# Fitting an antibody to the strands of a birch-family S-protein homolog

A surface that mixes acids, bases, amides and aromatic rings poses an awkward problem: a side chain that suits one neighbor may repel the next. The target here, an S-protein homolog from Betulaceae, presented such a surface to an antibody Fv. All structures and binding effects below were computed, and none was measured.

Target sequence: MSHSLRLALMLVLILYMSQPSTTYSLLKKYGVDVFNGFQNQTLSIRCQSEDDDLGIQHIPVNGEFQWHFRINYWGTTLYFCYMWWSGGHRRLDVFWADNKFIVDDCGDSDCRWMGKEDGIYLYISKHNEYRLQSRWEPWQA

Starting heavy and light chains: VH: QVQLVQSGAEVKKPGASVKVSCKAFGYTFTKYGIHWVRQAPGQGLEWVGWIYPENGGARYAQKFQGRVTMTRDTSISTAYMELSRLRSDDTAVYYCARHIQPLPRDGFGYWGQGTMVTVSS VL: DIQMTQSPSSVSASVGDRVTIACQASQSTGGYLNWYQQRPGKAPQLLIYKDDELHSGVPSRFSGSGSGTDFTLTINSLQPEDFATYYCQQEKQSSTTFGGGTKLEIK

Predicted starting complex, target first:
């Protein structure tokens, strides 16, 4: 089997395995919104990427924290947050450069997260509803 | 068919209170915040505050702190704005509005028809 | 709060013209700048959100541009129904604010 044929087969397999349904744009601004949906608790967060540290934010009830960015040229943009309140804490990824996540879940726009007493929800644009993504870790037993 | 239907026009004297209603149709009322925006005759738009019907929490513009109360009745899908100690410069059309999607920052895509509140002696 | 300044306060134009309306914020709006149209006696209607995203059902002759603090609404090939007042709005802060408006009048 020639070197060129092996490379061609590998490229075809990569393209087949990564077939997009719709694609995000490097020229478009995306964002993350973290909303405090608690009844009566402050939601604290610290969100970061490899290049950015957005600092600690104390989000009051019905408040939010949001930011915008373009996906990097390499398609590796990732934001994660530590989130905490009196009842628990959680680390989770809140944005990553994936067509299904960005297009189907976030509606090719801002990814909208909500903290509530029972966990952390993501607004799923495809279904027009918030769906639970993660539960809180209790502070200690 | 999202629709916000507001209560009718009101005429009030200075010092009185007014309560405007906004009934929601065509969507799950508790999923979306209700914002209130007013417009004095010949003037621009001024945000008054908002309520999140799921938790009943409200936030008000600093100008209205202490004079406005926003409430809701989830059993009839209705939001309310009450403004007290009325002055002549509170004369305005009061609108309720909702974002396109369940949480803020994608503009007010749906508006009520407006409620004229006239404050005169 | 972020202060929003619109210019001009009014503009006269003819059907078929290209019109631009400016909006300037006192600080960055963080990608949360919206545009509304209000016809006389009617509630405002959303045109553009998040700086440049066209609301569903809004004609493509409307476009938004700019970022940070300086924004422009452009109407290409003005139609009779476009004679209205236009407002910008920032939603970076939970205490959202509107511009003073720009009235677009028929010449």
């Amino acid at each position: 089997m020639s070197h060129s044929l092996r490379l061609a087969l590998m490229l075809v397999l990569i393209l087949y395995m990564s077939q997009p349904s719709t694609t995000y744009s490097l020229l478009k601004k995306y964002g993350v919104d973290v909303f405090n949906g608690f009844q009566n608790q402050t939601l604290s967060i610290r969100c970061q990427s490899e290049d950015d540290d957005l600092g600690i934010q104390h989000i009051p009830v019905n408040g939010e924290f949001q930011w915008h960015f373009r996906i990097n040229y390499w398609g590796t943009t990732l934001y994660f947050c530590y989130m905490w309140w009196s009842g628990g804490h959680r680390r989770l990824d809140v944005f990553w450069a994936d067509n299904k996540f960005i297009v189907d879940d976030c509606g090719d726009s801002d990814c909208r997260w909500m903290g509530k007493e029972d966990g952390i929800y993501l607004y799923i644009s495809k279904h027009n509803e918030y769906r639970l993504q993660s539960r809180w870790e209790p502070w200690q037993a | 068919q999202v629709q916000l239907v507001q209560s009718g026009a009101e005429v009030k004297k200075p010092g009185a209170s007014v309560k405007v209603s906004c009934k929601a149709f065509g969507y799950t009322f508790t999923k979306y915040g209700i914002h209130w925006v007013r417009q004095a005759p010949g003037q621009g738009l001024e945000w008054v505050g908002w309520i999140y019907p799921e938790n009943g929490g409200a936030r008000y513009a600093q100008k209205f702190q202490g004079r406005v109360t926003m409430t809701r009745d989830t059993s009839i899908s209705t939001a309310y704005m009450e403004l007290s100690r009325l002055r002549s410069d509170d004369t305005a059309v009061y609108y309720c509005a909702r974002h396109i999607q369940p949480l803020p920052r994608d503009g007010f895509g749906y508006w009520g028809q407006g409620t004229m509140v006239t404050v005169s002696s | 709060d972020i202060q929003m300044t619109q210019s001009p306060s009014s503009v006269s134009a003819s059907v078929g013209d290209r019109v631009t309306i400016a909006c300037q914020a006192s600080q960055s709006t963080g990608g949360y700048l919206n545009w509304y149209q209000q016809r006389p006696g009617k509630a405002p209607q959303l045109l553009i959100y998040k700086d440049d995203e066209l609301h569903s059902g809004v004609p493509s002759r409307f476009s938004g541009s700019g970022s940070g603090t300086d924004f422009t609404l452009t109407i290409n090939s003005l139609q009779p129904e476009d004679f209205a007042t236009y407002y910008c709005q920032q939603e970076k802060q939970s205490s959202t604010t509107f511009g003073g408006g720009t009235k677009l009048e028929i010449k």

Residues are numbered sequentially along each chain, without an antibody numbering scheme. Each mutant was built on the running best and compared with it.

## The light chain's CDR-L2 and CDR-L1

Introduced into the light chain, K to H at position 50 lowered predicted affinity. The lysine had formed a hydrogen bond with target S109 and a salt bridge with target D110. The mutant could not be placed reliably, but a shorter, mostly neutral histidine probably served that acid poorly.

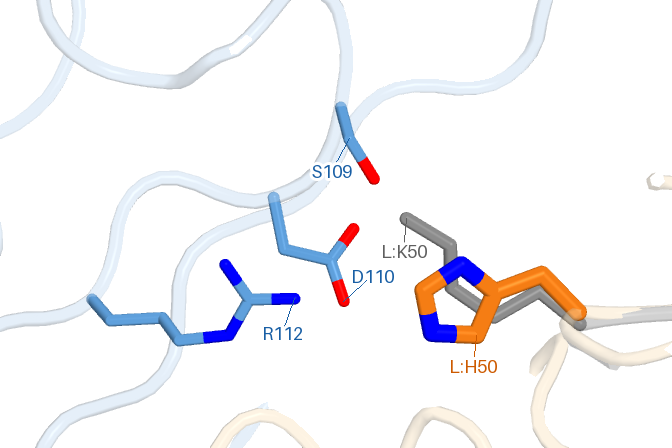
Light K to H at position 50, overlaid on the earlier pose, with the old side chain gray, the new one orange and target S109, D110 and R112 blue. Only one of the repeated predictions is pictured each time, with dashes for its possible hydrogen bonds; only those that persist from model to model count as bonds in the text.

A change of K to Y at light position 50 also weakened modelled affinity for the target. No dependable pose emerged, though tyrosine likewise lacked the charge for a salt bridge.

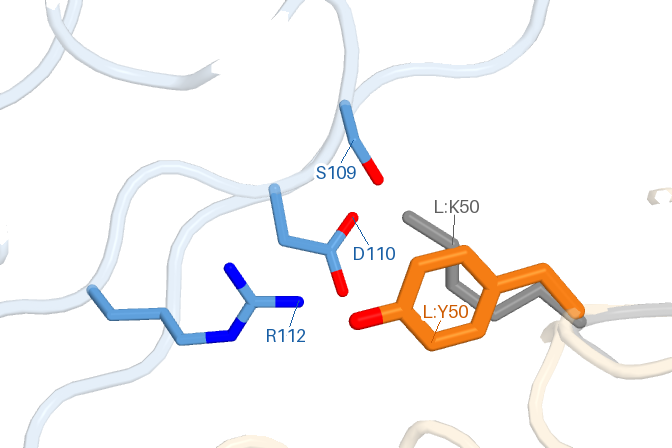
Light K to Y at position 50, overlaid on the earlier pose beside target S109, D110 and R112.

Together, G to H at light position 30 and Y to L at light position 32 pushed predicted binding downward. The glycine backbone had hydrogen-bonded to target H68, and the tyrosine to target Q66, H68 and D110. Leucine's side chain offered no hydrogen bonds, but with two changes and an uncertain pose, the blame could not be divided.

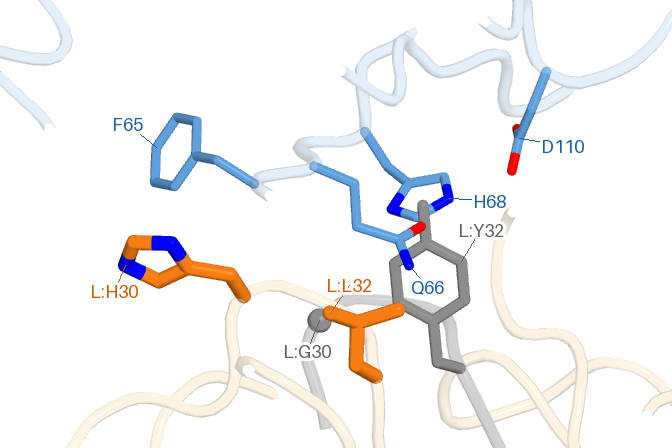
Light G to H at position 30 and Y to L at position 32, with target F65, Q66, H68 and D110.

## The heavy chain's CDR-H2 and CDR-H3

Placed in the heavy chain, Y to H at position 52 and Q to D at position 101 compromised computed affinity. The tyrosine had rested against target F35 and N62, while the glutamine had hydrogen-bonded to target R112. Aspartate might seem a natural partner for arginine, but the mutant's geometry was unresolved and neither change was tested alone.

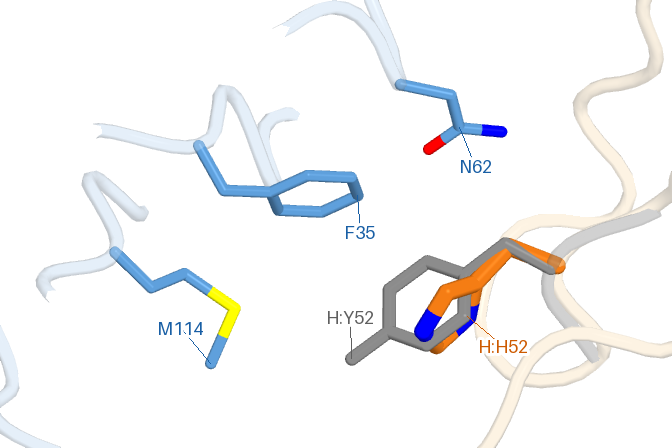
Heavy Y to H at position 52, overlaid on the earlier pose beside target F35, N62 and M114.

Changing R to Y at heavy position 105 weakened predicted affinity. The arginine had lain against target E64 and Q66, forming a salt bridge with the first and a hydrogen bond with the second. Losing the charge was a plausible cause, although the tyrosine's placement stayed uncertain.

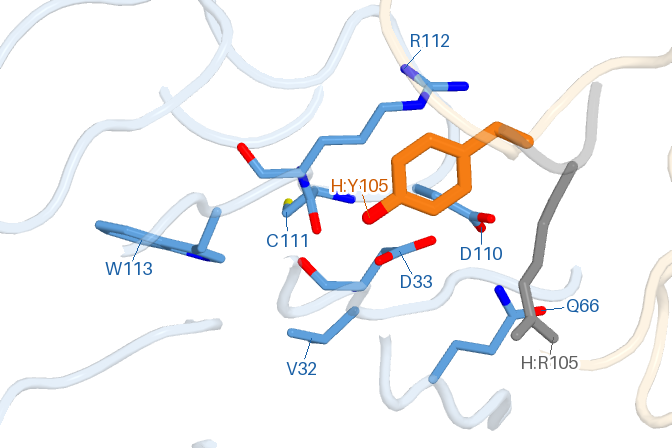
Heavy R to Y at position 105, overlaid on the earlier pose near target residues including D33, Q66, D110 and R112.

A swap of Q to R at heavy position 101 pushed modelled binding upward, and this mutant replaced the start as the running best. The hydrogen bond to target R112 gave way to packing against target Y123, with two positive charges now close together. The packing may have outweighed the repulsion from target R112, but the contacts explained the gain only partly.

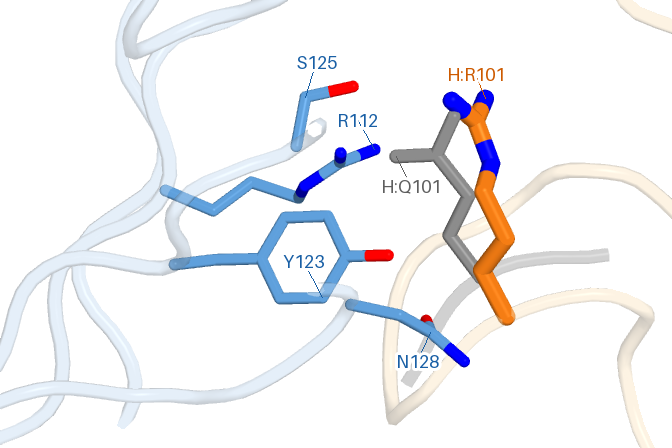
Heavy Q to R at position 101, with target R112, Y123, S125 and N128.

## The light chain around target Q66

Introduced into the light chain, G to D at position 31 and K to Q at position 92 improved predicted affinity, and both were carried forward. The glycine had had no stable partner, whereas the aspartate just grazed target K29. Light position 92 lost a backbone hydrogen bond to target Q66. A more negative light chain perhaps suited the target's lysine, but these contacts gave no clear explanation, and neither change could claim the credit.

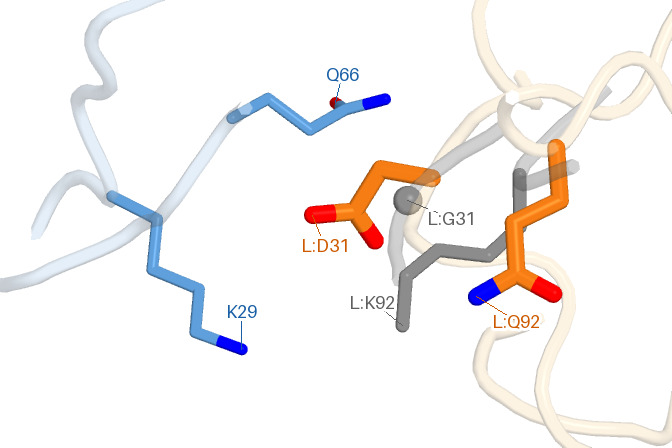
Light G to D at position 31 and K to Q at position 92, with target K29 and Q66.

On its own, Y to L at light position 32 greatly weakened computed affinity. Leucine still touched target Q66, but lost the packing against target H68 and the hydrogen bonds to target Q66, H68 and D110. Elsewhere, light D31 gained a salt bridge with target K29, and heavy Y52 lost contact with target M114. This polar patch apparently needed more than hydrophobic bulk.

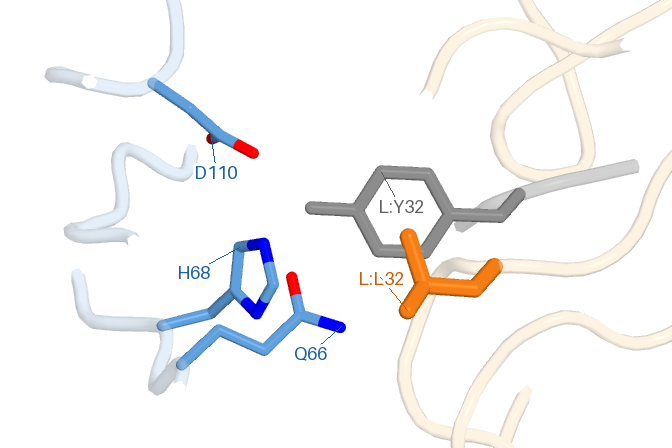
Light Y to L at position 32, with target Q66, H68 and D110.

## The loops facing target R112, N62 and E64

Changing P to K at heavy position 104 drove predicted binding downward. A backbone hydrogen bond to target R112 became a packing contact, and the pose shifted. Heavy D106 lost its salt bridge with that arginine, while heavy N55 traded a backbone hydrogen bond to target Q39 for contacts with target G37 and F38. Proline's rigid ring may have been holding the loop in shape.

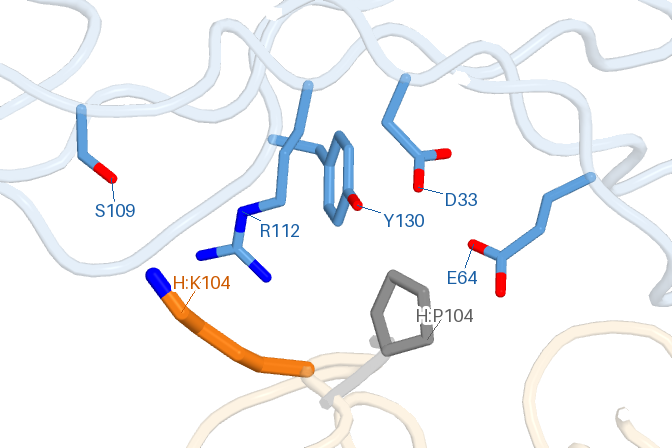
Heavy P to K at position 104, with target D33, E64, S109, R112 and Y130.

Built into the heavy chain, Y to N at position 52 gave better modelled affinity and joined the running best. The tyrosine had leaned on target F35, N62 and M114. Asparagine kept only target N62, but added a hydrogen bond to it, as one amide readily can with another. Heavy P104 also settled against target F35, and light S94 gained two hydrogen bonds to target E64, so the benefit may have been spread across the interface.

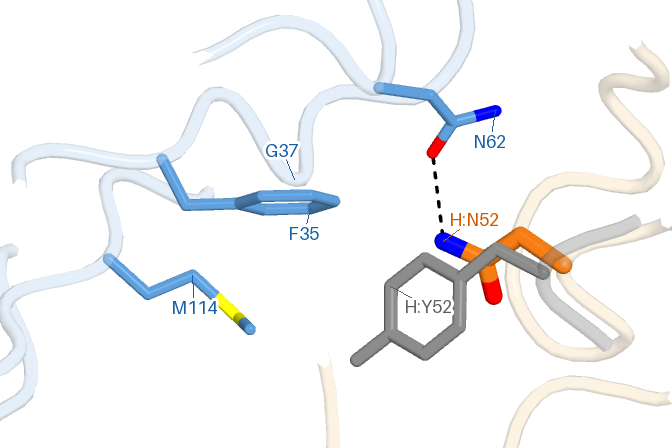
Heavy Y to N at position 52, with target F35, G37, N62 and M114.

Pairing Y to F at light position 32 with S to I at light position 94 sharply weakened predicted affinity. The tyrosine had hydrogen-bonded to target D110 and the serine to target E64. Each change thus removed a hydroxyl facing an acid, a likely cost, though their shares were unknown and no trustworthy pose was found.

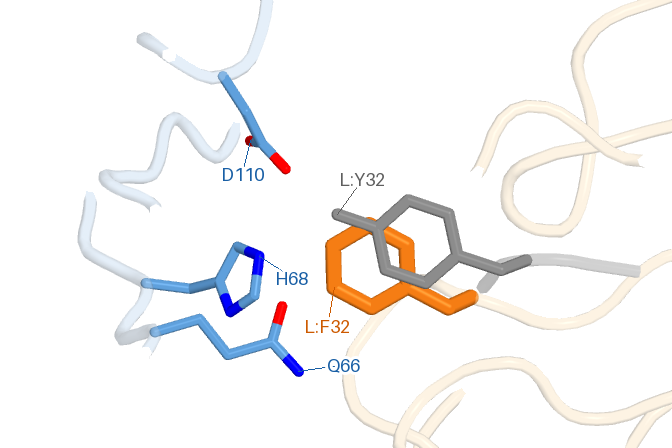
Light Y to F at position 32, with target Q66, H68 and D110.

## The heavy chain around target F35 and N62

A change of W to L at heavy position 50 pushed computed binding far downward. The tryptophan had lain against target N62. The new arrangement was uncertain, but leucine probably could not replace that broad, flat surface.

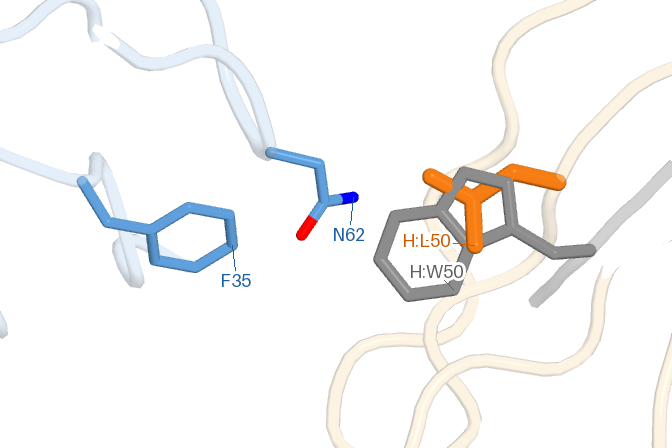
Heavy W to L at position 50, with target F35 and N62.

Introduced into the heavy chain, P to N at position 104 severely compromised predicted affinity. The proline had touched target F35, and the mutant had no reliable placement. Since a neutral residue also fared poorly here, loop shape seemed a better explanation than charge alone.

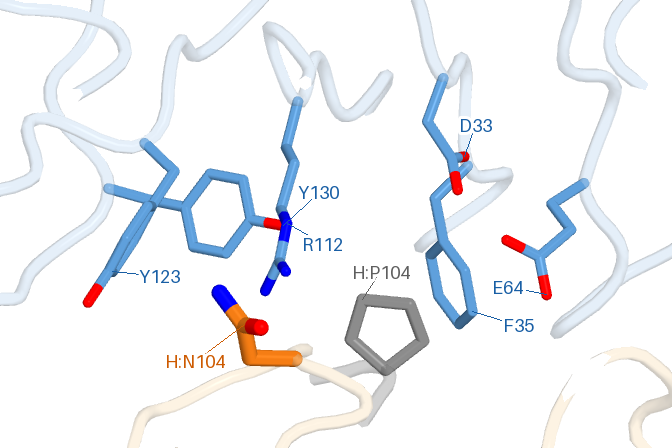
Heavy P to N at position 104, overlaid on the earlier pose beside target D33, F35, E64, R112, Y123 and Y130.

Changing G to T at heavy position 57 greatly weakened modelled affinity. Threonine kept the backbone hydrogen bond to target N62 and added packing against target V61 and N62, so the contacts did not explain the loss. The loop may have needed backbone angles that glycine adopts more easily.

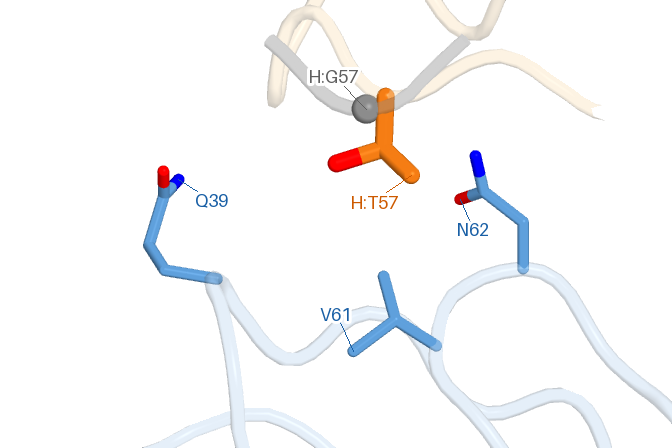
Heavy G to T at position 57, with target Q39, V61 and N62.

A swap of P to R at heavy position 104 sent predicted binding steeply downward. Where proline had rested on target F35, arginine's contacts could not be established. Like lysine and asparagine, it presumably removed a useful constraint on the backbone.

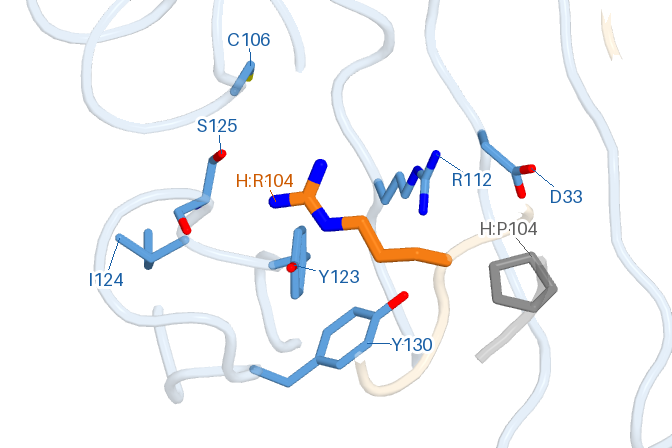
Heavy P to R at position 104, overlaid on the earlier pose near target residues including D33, R112, Y123 and Y130.

## The interface as a whole

The best design overall carried heavy Y to N at position 52 and Q to R at position 101, plus light G to D at position 31 and K to Q at position 92. It was predicted to bind far better than the start, with a confidently modelled interface.

Its sequences: VH: QVQLVQSGAEVKKPGASVKVSCKAFGYTFTKYGIHWVRQAPGQGLEWVGWINPENGGARYAQKFQGRVTMTRDTSISTAYMELSRLRSDDTAVYYCARHIRPLPRDGFGYWGQGTMVTVSS VL: DIQMTQSPSSVSASVGDRVTIACQASQSTGDYLNWYQQRPGKAPQLLIYKDDELHSGVPSRFSGSGSGTDFTLTINSLQPEDFATYYCQQEQQSSTTFGGGTKLEIK

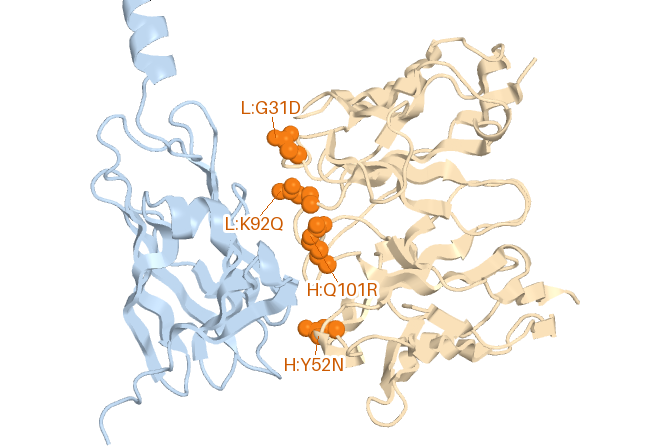
The whole complex, with the target pale blue, the binder pale orange and side chains that differ from the start as orange spheres.

Around target N62, the predictions favored a broad aromatic at heavy 50, a small amide at heavy 52 and glycine at heavy 57. Heavy N55 added hydrogen bonds, and heavy E54 paired with target K116, though neither was varied.

In CDR-H3, they favored arginine at heavy 101, proline at heavy 104 and arginine at heavy 105, which ended up bridging target D33 and E64. Among untested positions, heavy P102 and L103 covered the target's aromatic rings, and heavy D106 paired with target R112.

On the light chain, they favored tyrosine at 32, the combination of D31 and Q92, and possibly serine at 94. Lysine beat both alternatives at light 50, although in the best design it kept its bond to target S109 without the original salt bridge. The changes to avoid, by these predictions, were removing polar groups that faced the target's acids, shrinking heavy W50, and replacing heavy P104 or G57, even when the replacement added contacts.